# Side-chain replacements in an antibody Fv against E2F2

The target was transcription factor E2F2 from Araneoidea.

Target sequence: MEIVSGKGVDKPRYDTSLGQLTKKFLKLLSDATDGIINLNAACTRLAVPKRRLYDITNVLEGIGLIQKKSRNNIQYMGRSIFML

Starting Fv, with heavy chain (HC) and light chain (LC) each numbered sequentially: VH: EVKLHQSGAELVNPGASVKISCKAPGYSITNSIIEWVKQRPGHGLEWIGEILPQYDFINYNEKFKDKATFTADTSSNTAYMQLSSLTSDDSAVYYCAKMSKNYWGQGTTVTVSS VL: DIELTQSPSSMYASLGERVTITCKASQDIRKFLNWFQQKPGKSPKTLIYHADSLFDGVPSRFSGSGSGQDYSLIISSLEFEDMGIYYCLQFLGSPATFGGGTKLELK

Predicted structure:
Amino acid sequence: MEIVSGKGVDKPRYDTSLGQLTKKFLKLLSDATDGIINLNAACTRLAVPKRRLYDITNVLEGIGLIQKKSRNNIQYMGRSIFML
Amino acid sequence: EVKLHQSGAELVNPGASVKISCKAPGYSITNSIIEWVKQRPGHGLEWIGEILPQYDFINYNEKFKDKATFTADTSSNTAYMQLSSLTSDDSAVYYCAKMSKNYWGQGTTVTVSS
Amino acid sequence: DIELTQSPSSMYASLGERVTITCKASQDIRKFLNWFQQKPGKSPKTLIYHADSLFDGVPSRFSGSGSGQDYSLIISSLEFEDMGIYYCLQFLGSPATFGGGTKLELK
């Protein structure tokens, strides 16, 4: 009866790894004192390459949840009325 | 015009639960931050928390973390807030909102009999 | 939690009068502050975002100002339709928090 009991195993709607990483990144952002996170620090905290975080930040910026303040700093905008 | 439509008023007994719906008729809630707000009669507004359905990201105000539970059904494009173990302090108007677009639901009045 | 103190809690004003409502934060919130209007029997509506930016479709008689801990909403010339309750909201910290509201009534 093996791992076949996991009907949902191997059938995520999205890349589960990317989705879970995004959830963790949002938690880091929402917990930040000024809503600002450094991408290099986030890479270290999440143990992932910077290019993985760019995939996430590009999507989040596209929906208006973050604003890139600089090359390495991200501002959380999620509770704001900021039109993009 | 209303860009978020909430379920109707609820009159309930203490200790019960209610589930308020919040449906978006013209856009997807999947990539939307949906926020929930409480307004007691004669009082101000309180932020309950927020949900981003795509990532199952939920952030509760600590004050409400044992009172409110957020869910969303992307197939019906509807967000939900369940309020549990109701007391008279839970009697209020509850709003859902996509504040980034200035979309507010019409409010749902919950009345808990004392 | 970041506390917002609104002043006054209520006021009477005449048509055409300049109205100023203040919101003081318990710490620097870096202009992460919105202003809302709630007319009697209606849902809240955002007037001002990010301390001083006017939301689309809001009359130009509304403006916002401030930085750090001290913020103001200004109605340059009060109109009949401006009656209601005004709230500030900070969204820098979690949880987001509202001020206590300012009830504006016509004299």

All structures and binding changes were computed by a model that assessed predicted interfaces, and none was measured.

## Step 1: LC S94N

LC S94N was predicted to be beneficial. Ser94, in CDR-L3, had only grazed target Ser30 and Arg79, whereas asparagine hydrogen-bonded to the backbone of that helical serine. The longer amide probably reached a partner that the short hydroxyl could not. The replacement entered the working design.

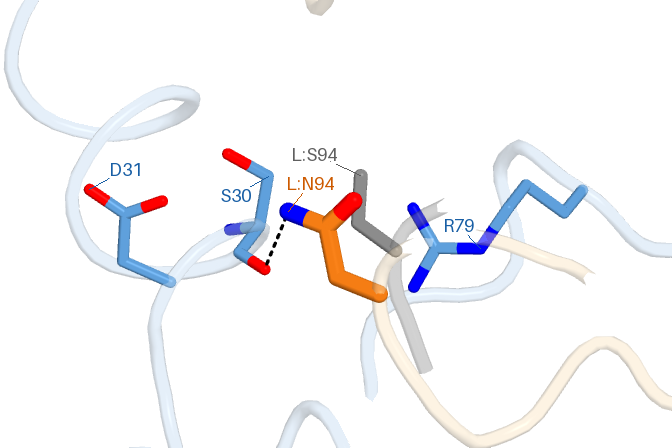
LC S94N near target Ser30, Asp31 and Arg79, with the old side chain gray, the new one orange and target residues blue. Dashes in these pictures mark polar contacts in a single prediction; the text follows the consensus of the predictions, so the two can differ.

## Step 2: HC Y55S

The model rated HC Y55S deleterious. In CDR-H2, the tyrosine had lain along a target helix, against Gly19, Thr22, Lys23 and Leu26. Serine kept only Thr22 and Lys23, suggesting that a broad ring was needed to cover this surface. Tyr55 stayed.

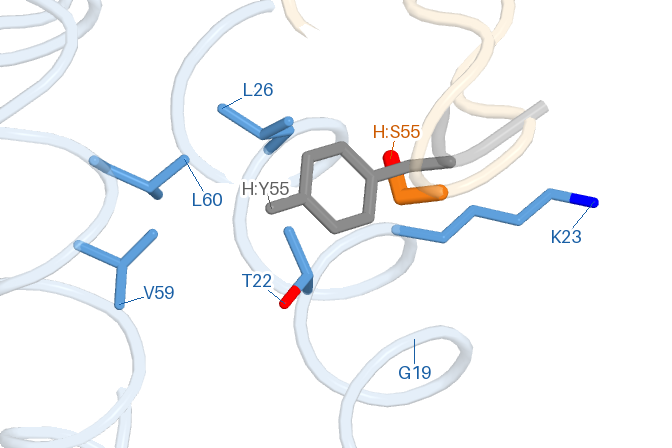
HC Y55S with target Gly19, Thr22, Lys23 and Leu26.

## Step 3: HC I33V+Y55S+F57L+S100I

HC I33V+Y55S+F57L+S100I was predicted to be strongly deleterious and was discarded. The model could not place this variant reliably, so its contacts were unknown. Previously, HC Ile33 had met target Leu65 and Gly78, Tyr55 and Phe57 had covered the target helix, and Ser100 had brushed target Ser80 and Ile81. Only Y55S had been shown to be costly alone, and the larger loss could not be assigned to any one replacement.

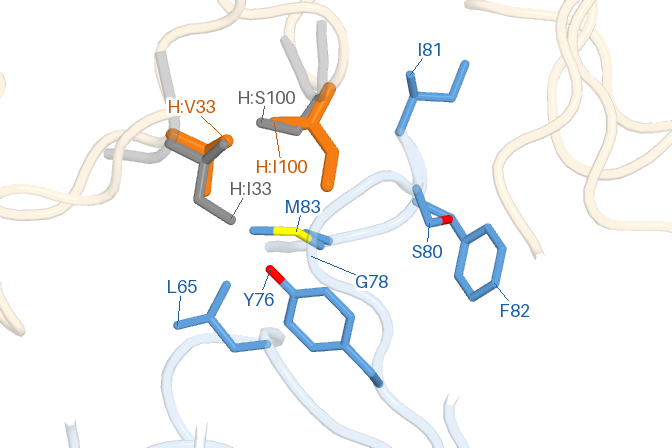
HC S100I and I33V overlaid on the working design's pose, near target Leu65, Gly78, Ser80 and Ile81.

## Step 4: HC S100L + LC R30E+N34L+L92R

A strongly deleterious effect was predicted for HC S100L + LC R30E+N34L+L92R, again without a trustworthy structure. In the working design, which was retained, LC Arg30 hydrogen-bonded to target Gln75 and the Asp34 backbone, LC Asn34 contacted target Ile81, and LC Leu92 rested against target Asp34. Reversing the charge at LC 30 may have hurt, but the accompanying changes obscured its effect.

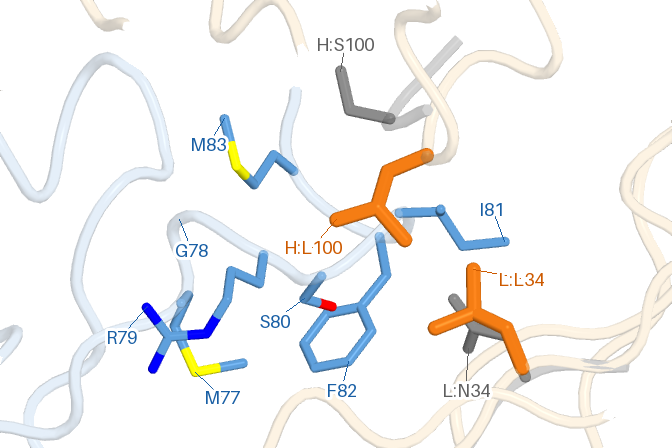
HC S100L and LC N34L overlaid on the working design's pose, beside target Met77 through Met83.

## Step 5: LC F32Y

LC F32Y was predicted to be deleterious. Like the original CDR-L1 phenylalanine, tyrosine lay against target Gln75 and Met77, and it added a hydrogen bond to Gln75. Elsewhere, however, LC Phe55 lost contact with target Ile81. The new bond may not have repaid that loss or the cost of removing water from a hydroxyl. Phe32 was kept.

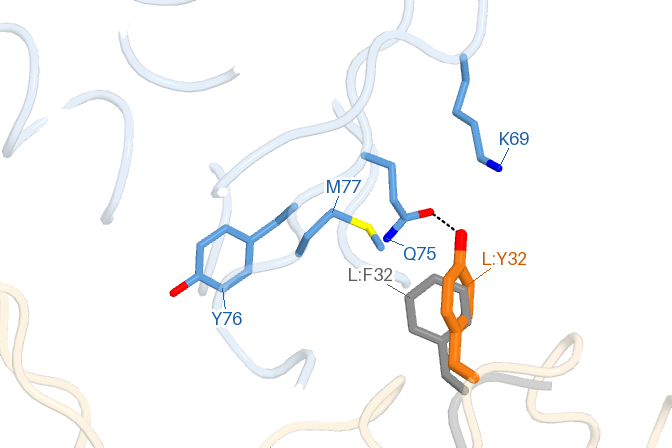
LC F32Y beside target Lys69, Gln75 and Met77.

## Step 6: HC S100G

HC S100G came out neutral in the prediction and was not adopted. Light contact between this CDR-H3 position and target Ser80 and Ile81 gave way to equally light contact with Phe82 and Met83. LC Tyr49 and Phe55 also left target Ile81. The serine side chain apparently contributed little.

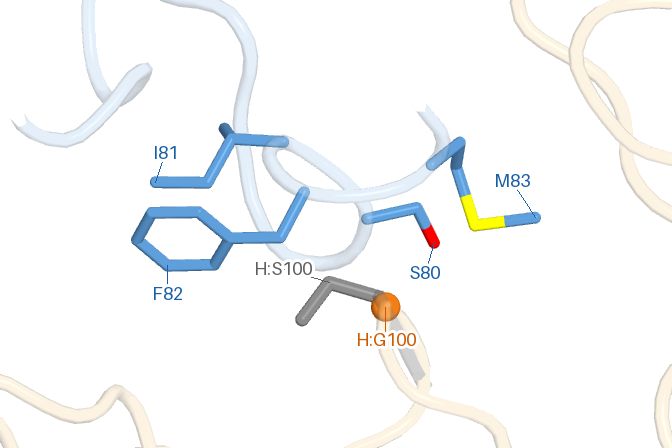
HC S100G beside target Ser80, Ile81, Phe82 and Met83.

## Step 7: LC F32S

For LC F32S, the prediction was deleterious. Serine made no persistent target contact, giving up the ring's packing against Gln75 and Met77. Together with the tyrosine result, this suggested a preference for a large, wholly nonpolar side chain, and Phe32 remained.

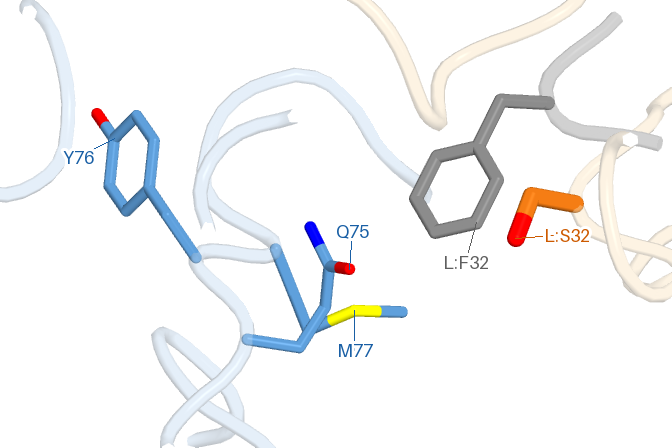
LC F32S with target Gln75, Tyr76 and Met77.

## Step 8: HC S100N

HC S100N was predicted to be neutral. Asparagine settled against target Phe82, where serine had only skimmed Ser80 and Ile81, but LC Phe55 lost its contact with target Ile81. Gain and loss may have cancelled, and the working design kept serine.

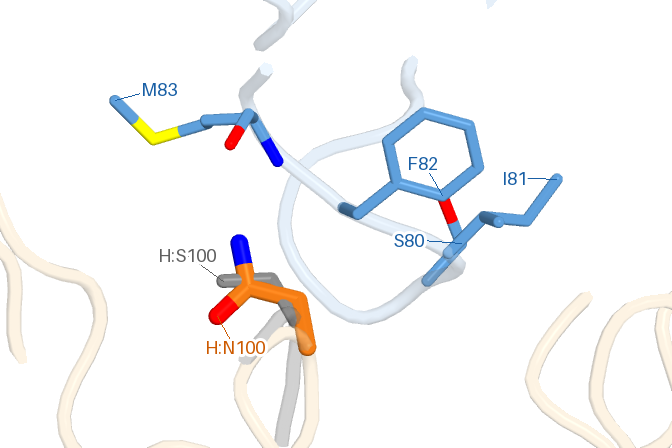
HC S100N near target Ser80, Ile81, Phe82 and Met83.

## Step 9: LC R30G

LC R30G was strongly deleterious in the model and was set aside. The CDR-L1 arginine had hydrogen-bonded to target Gln75 and the backbone of Asp34, while glycine held no lasting contact. HC Glu50 also lost its packing against target Arg79. Arginine's long reach and hydrogen-bond donors probably helped anchor this edge of the interface.

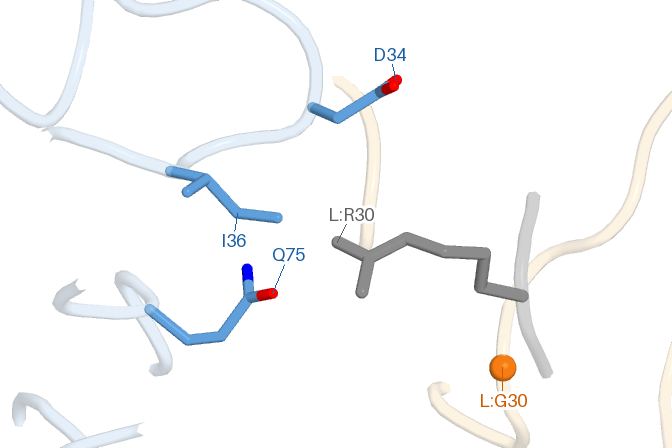
LC R30G with target Asp34, Ile36 and Gln75.

## Step 10: LC R30N

The model also judged LC R30N deleterious, though less severely than glycine. Asparagine only brushed target Lys69 and reproduced none of arginine's hydrogen bonds. Polarity alone seemed insufficient without the length, and perhaps the charge, so Arg30 stayed.

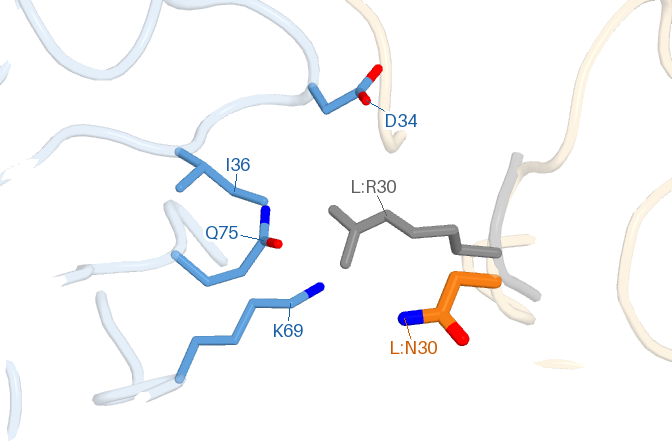
LC R30N near target Asp34, Ile36, Lys69 and Gln75.

## Step 11: HC F57Y

HC F57Y was predicted to be deleterious and was dropped. The CDR-H2 phenylalanine had rested on target Leu26 and Ser30. Tyrosine kept the Leu26 contact and hydrogen-bonded to Ser30, but HC Glu50 lost its packing against target Arg79. As at LC 32, accommodating a hydroxyl may have cost more than its bond returned.

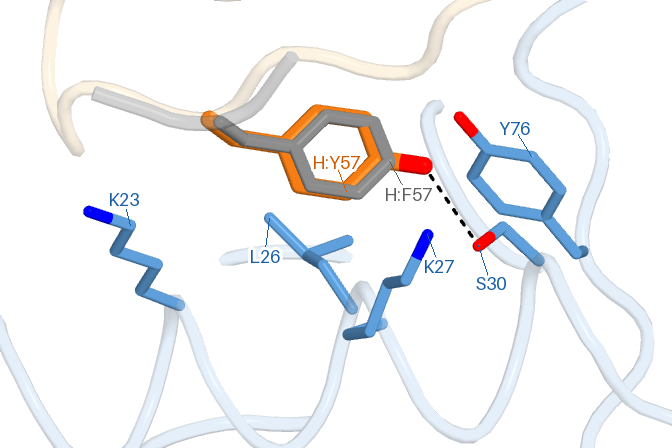
HC F57Y beside target Leu26, Lys27 and Ser30.

## Step 12: HC E50G+L52V + LC Y49W+L92F

The combination HC E50G+L52V + LC Y49W+L92F was predicted to be strongly deleterious, and no dependable binding arrangement emerged. HC Glu50 had formed a salt bridge with target Arg79, and HC Leu52 had grazed target Leu26 and Leu65. LC Tyr49 had covered target Ile81 and Phe82, while LC Leu92 had met target Asp34. Losing the acid or crowding the interface with larger rings could have contributed, but neither was tested alone. The working design was unchanged.

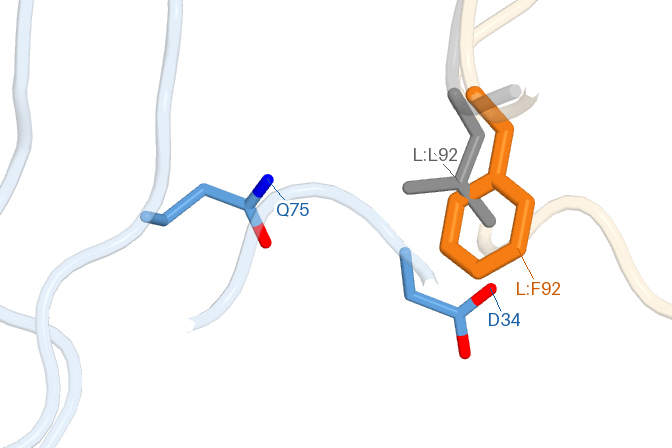
LC L92F overlaid on the working design's pose, near target Asp34 and Gln75.

## Step 13: HC I33Q+D56Y + LC F55M+F91Q

A deleterious outcome was computed for HC I33Q+D56Y + LC F55M+F91Q, which was not kept. The new glutamines hydrogen-bonded to the target backbone, HC Gln33 at Gly78 and LC Gln91 at Arg79 and Ile81. However, HC Tyr56 exchanged a salt bridge with target Lys23 for simple packing, and LC Met55 only skimmed target Ile81.

The binder also shifted, gaining heavy-chain contacts with target Lys27, Ile63 and Leu65 while HC Glu50 lost its packing against target Arg79. With so much changing, no single cause could be identified.

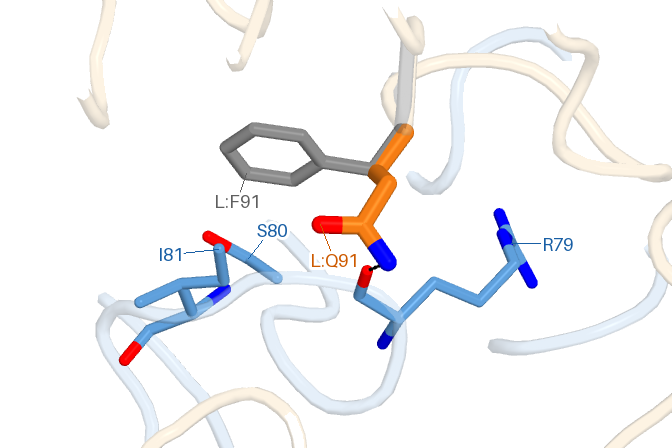
LC F91Q with target Arg79, Ser80 and Ile81, the old binder superimposed on the new pose.

## Step 14: LC F91A

LC F91A was predicted to be strongly beneficial and joined the working design. Alanine at this CDR-L3 position still contacted target Arg79 and Ser80, although a backbone hydrogen bond to Arg79 disappeared. New packing arose around it: HC Met99 with target Ile81, LC Phe32 with target Ser80, and LC Tyr49 with target Met83. The bulky ring had probably kept the target loop from settling between the two chains.

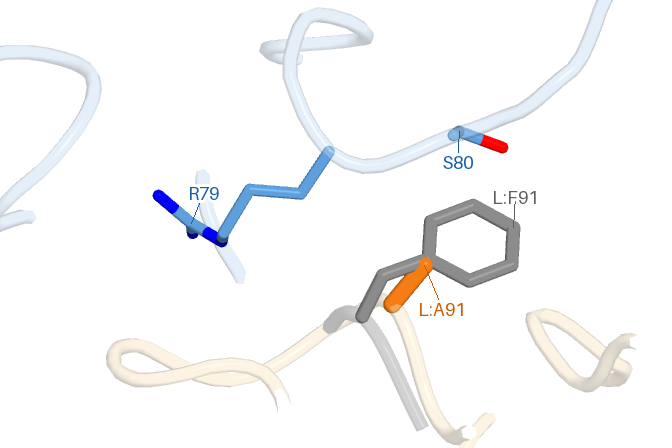
LC F91A beside target Arg79 and Ser80.

## Step 15: HC S100L

Against the updated working design, HC S100L was predicted to be deleterious and was not retained. Leucine pressed against target Ser80 and Ile81, whereas serine had only lightly touched these and Phe82. The contacts did not explain the loss. Since glycine and asparagine had been tolerated earlier, a bulky hydrophobic group may have crowded the loop.

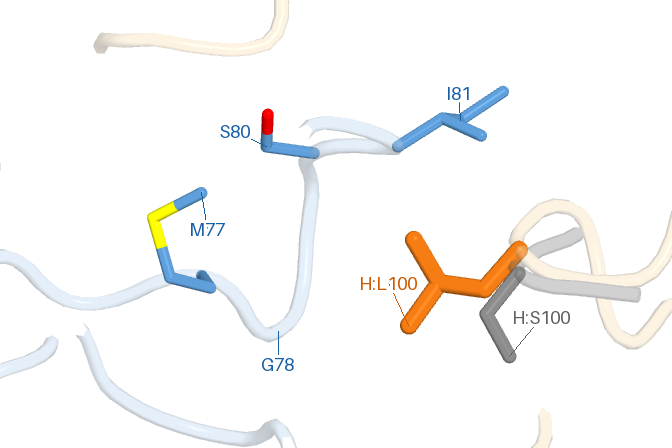
HC S100L near target Met77, Gly78, Ser80 and Ile81.

## Step 16: HC I33L+I58T+S100G+N102A

HC I33L+I58T+S100G+N102A was predicted to be beneficial and was carried forward. In CDR-H1, position 33 traded target Leu65 for Gly78, while in CDR-H3, Gly100 lightly touched target Phe82, Met83 and Leu84. HC 58 and 102 had lacked stable contacts, but Thr58 now grazed target Lys27 and Ala102 lay against target Phe82.

HC Glu35 gained packing with target Arg79 and Ile81 and a hydrogen bond to the Arg79 backbone. Meanwhile, HC Glu50 lost its salt bridge, HC Met99 left target Ile81, and LC Phe32 left target Ser80. Smaller CDR-H3 side chains may have let the loop reseat, but the credit belonged to the whole set, as S100G alone had been neutral in an earlier background.

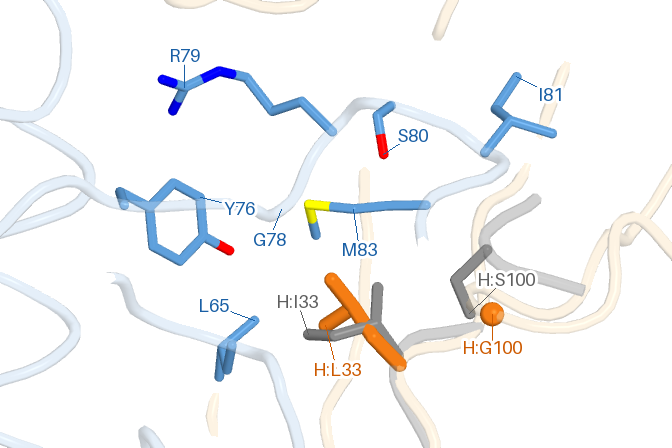
HC I33L and S100G with target Leu65, Gly78, Arg79, Ser80, Ile81 and Met83.

## The resulting design

The best design overall combined HC I33L+I58T+S100G+N102A with LC F91A+S94N. Its interface was modelled with confidence, and it was predicted to bind far better than the starting Fv.

Final sequence: VH: EVKLHQSGAELVNPGASVKISCKAPGYSITNSLIEWVKQRPGHGLEWIGEILPQYDFTNYNEKFKDKATFTADTSSNTAYMQLSSLTSDDSAVYYCAKMGKAYWGQGTTVTVSS VL: DIELTQSPSSMYASLGERVTITCKASQDIRKFLNWFQQKPGKSPKTLIYHADSLFDGVPSRFSGSGSGQDYSLIISSLEFEDMGIYYCLQALGNPATFGGGTKLELK

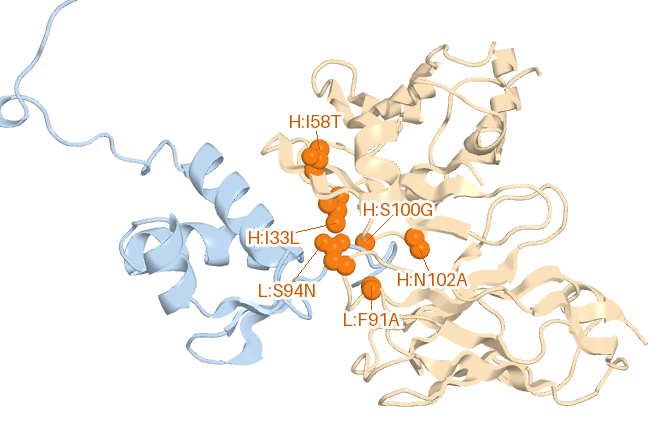
The final complex, with the target pale blue, the binder pale orange and side chains that differ from the start shown as orange spheres.

## What the predictions favored against E2F2

The target loop from Met77 to Leu84 formed the center of the modelled interface. HC Glu35, Trp47 and Glu50 joined CDR-L3 around target Arg79, with hydrogen bonds to its backbone. Target Ile81 and Phe82 lay among nonpolar framework residues, including HC Trp104 and LC Phe36, Phe55 and Phe98. The predictions favored leaving this loop room, most clearly through alanine at LC 91, while HC 100 tolerated glycine or a small polar residue.

Along the target helix, they favored tyrosine at HC 55, phenylalanine at HC 57 and asparagine at LC 94 to reach the backbone of target Ser30. HC Asp56 paired with target Lys23, though its value was never isolated. Near target Gln75, they favored the long hydrogen-bond donor LC Arg30, despite the like charge of nearby target Lys69, and the nonpolar ring of LC Phe32.

The predictions argued against shortening LC Arg30, swapping the rings at HC 55 or LC 32 for serine, and placing bulky hydrophobic residues at LC 91 or HC 100. They also disfavored adding a hydroxyl to LC Phe32 or HC Phe57, even though it supplied a hydrogen bond.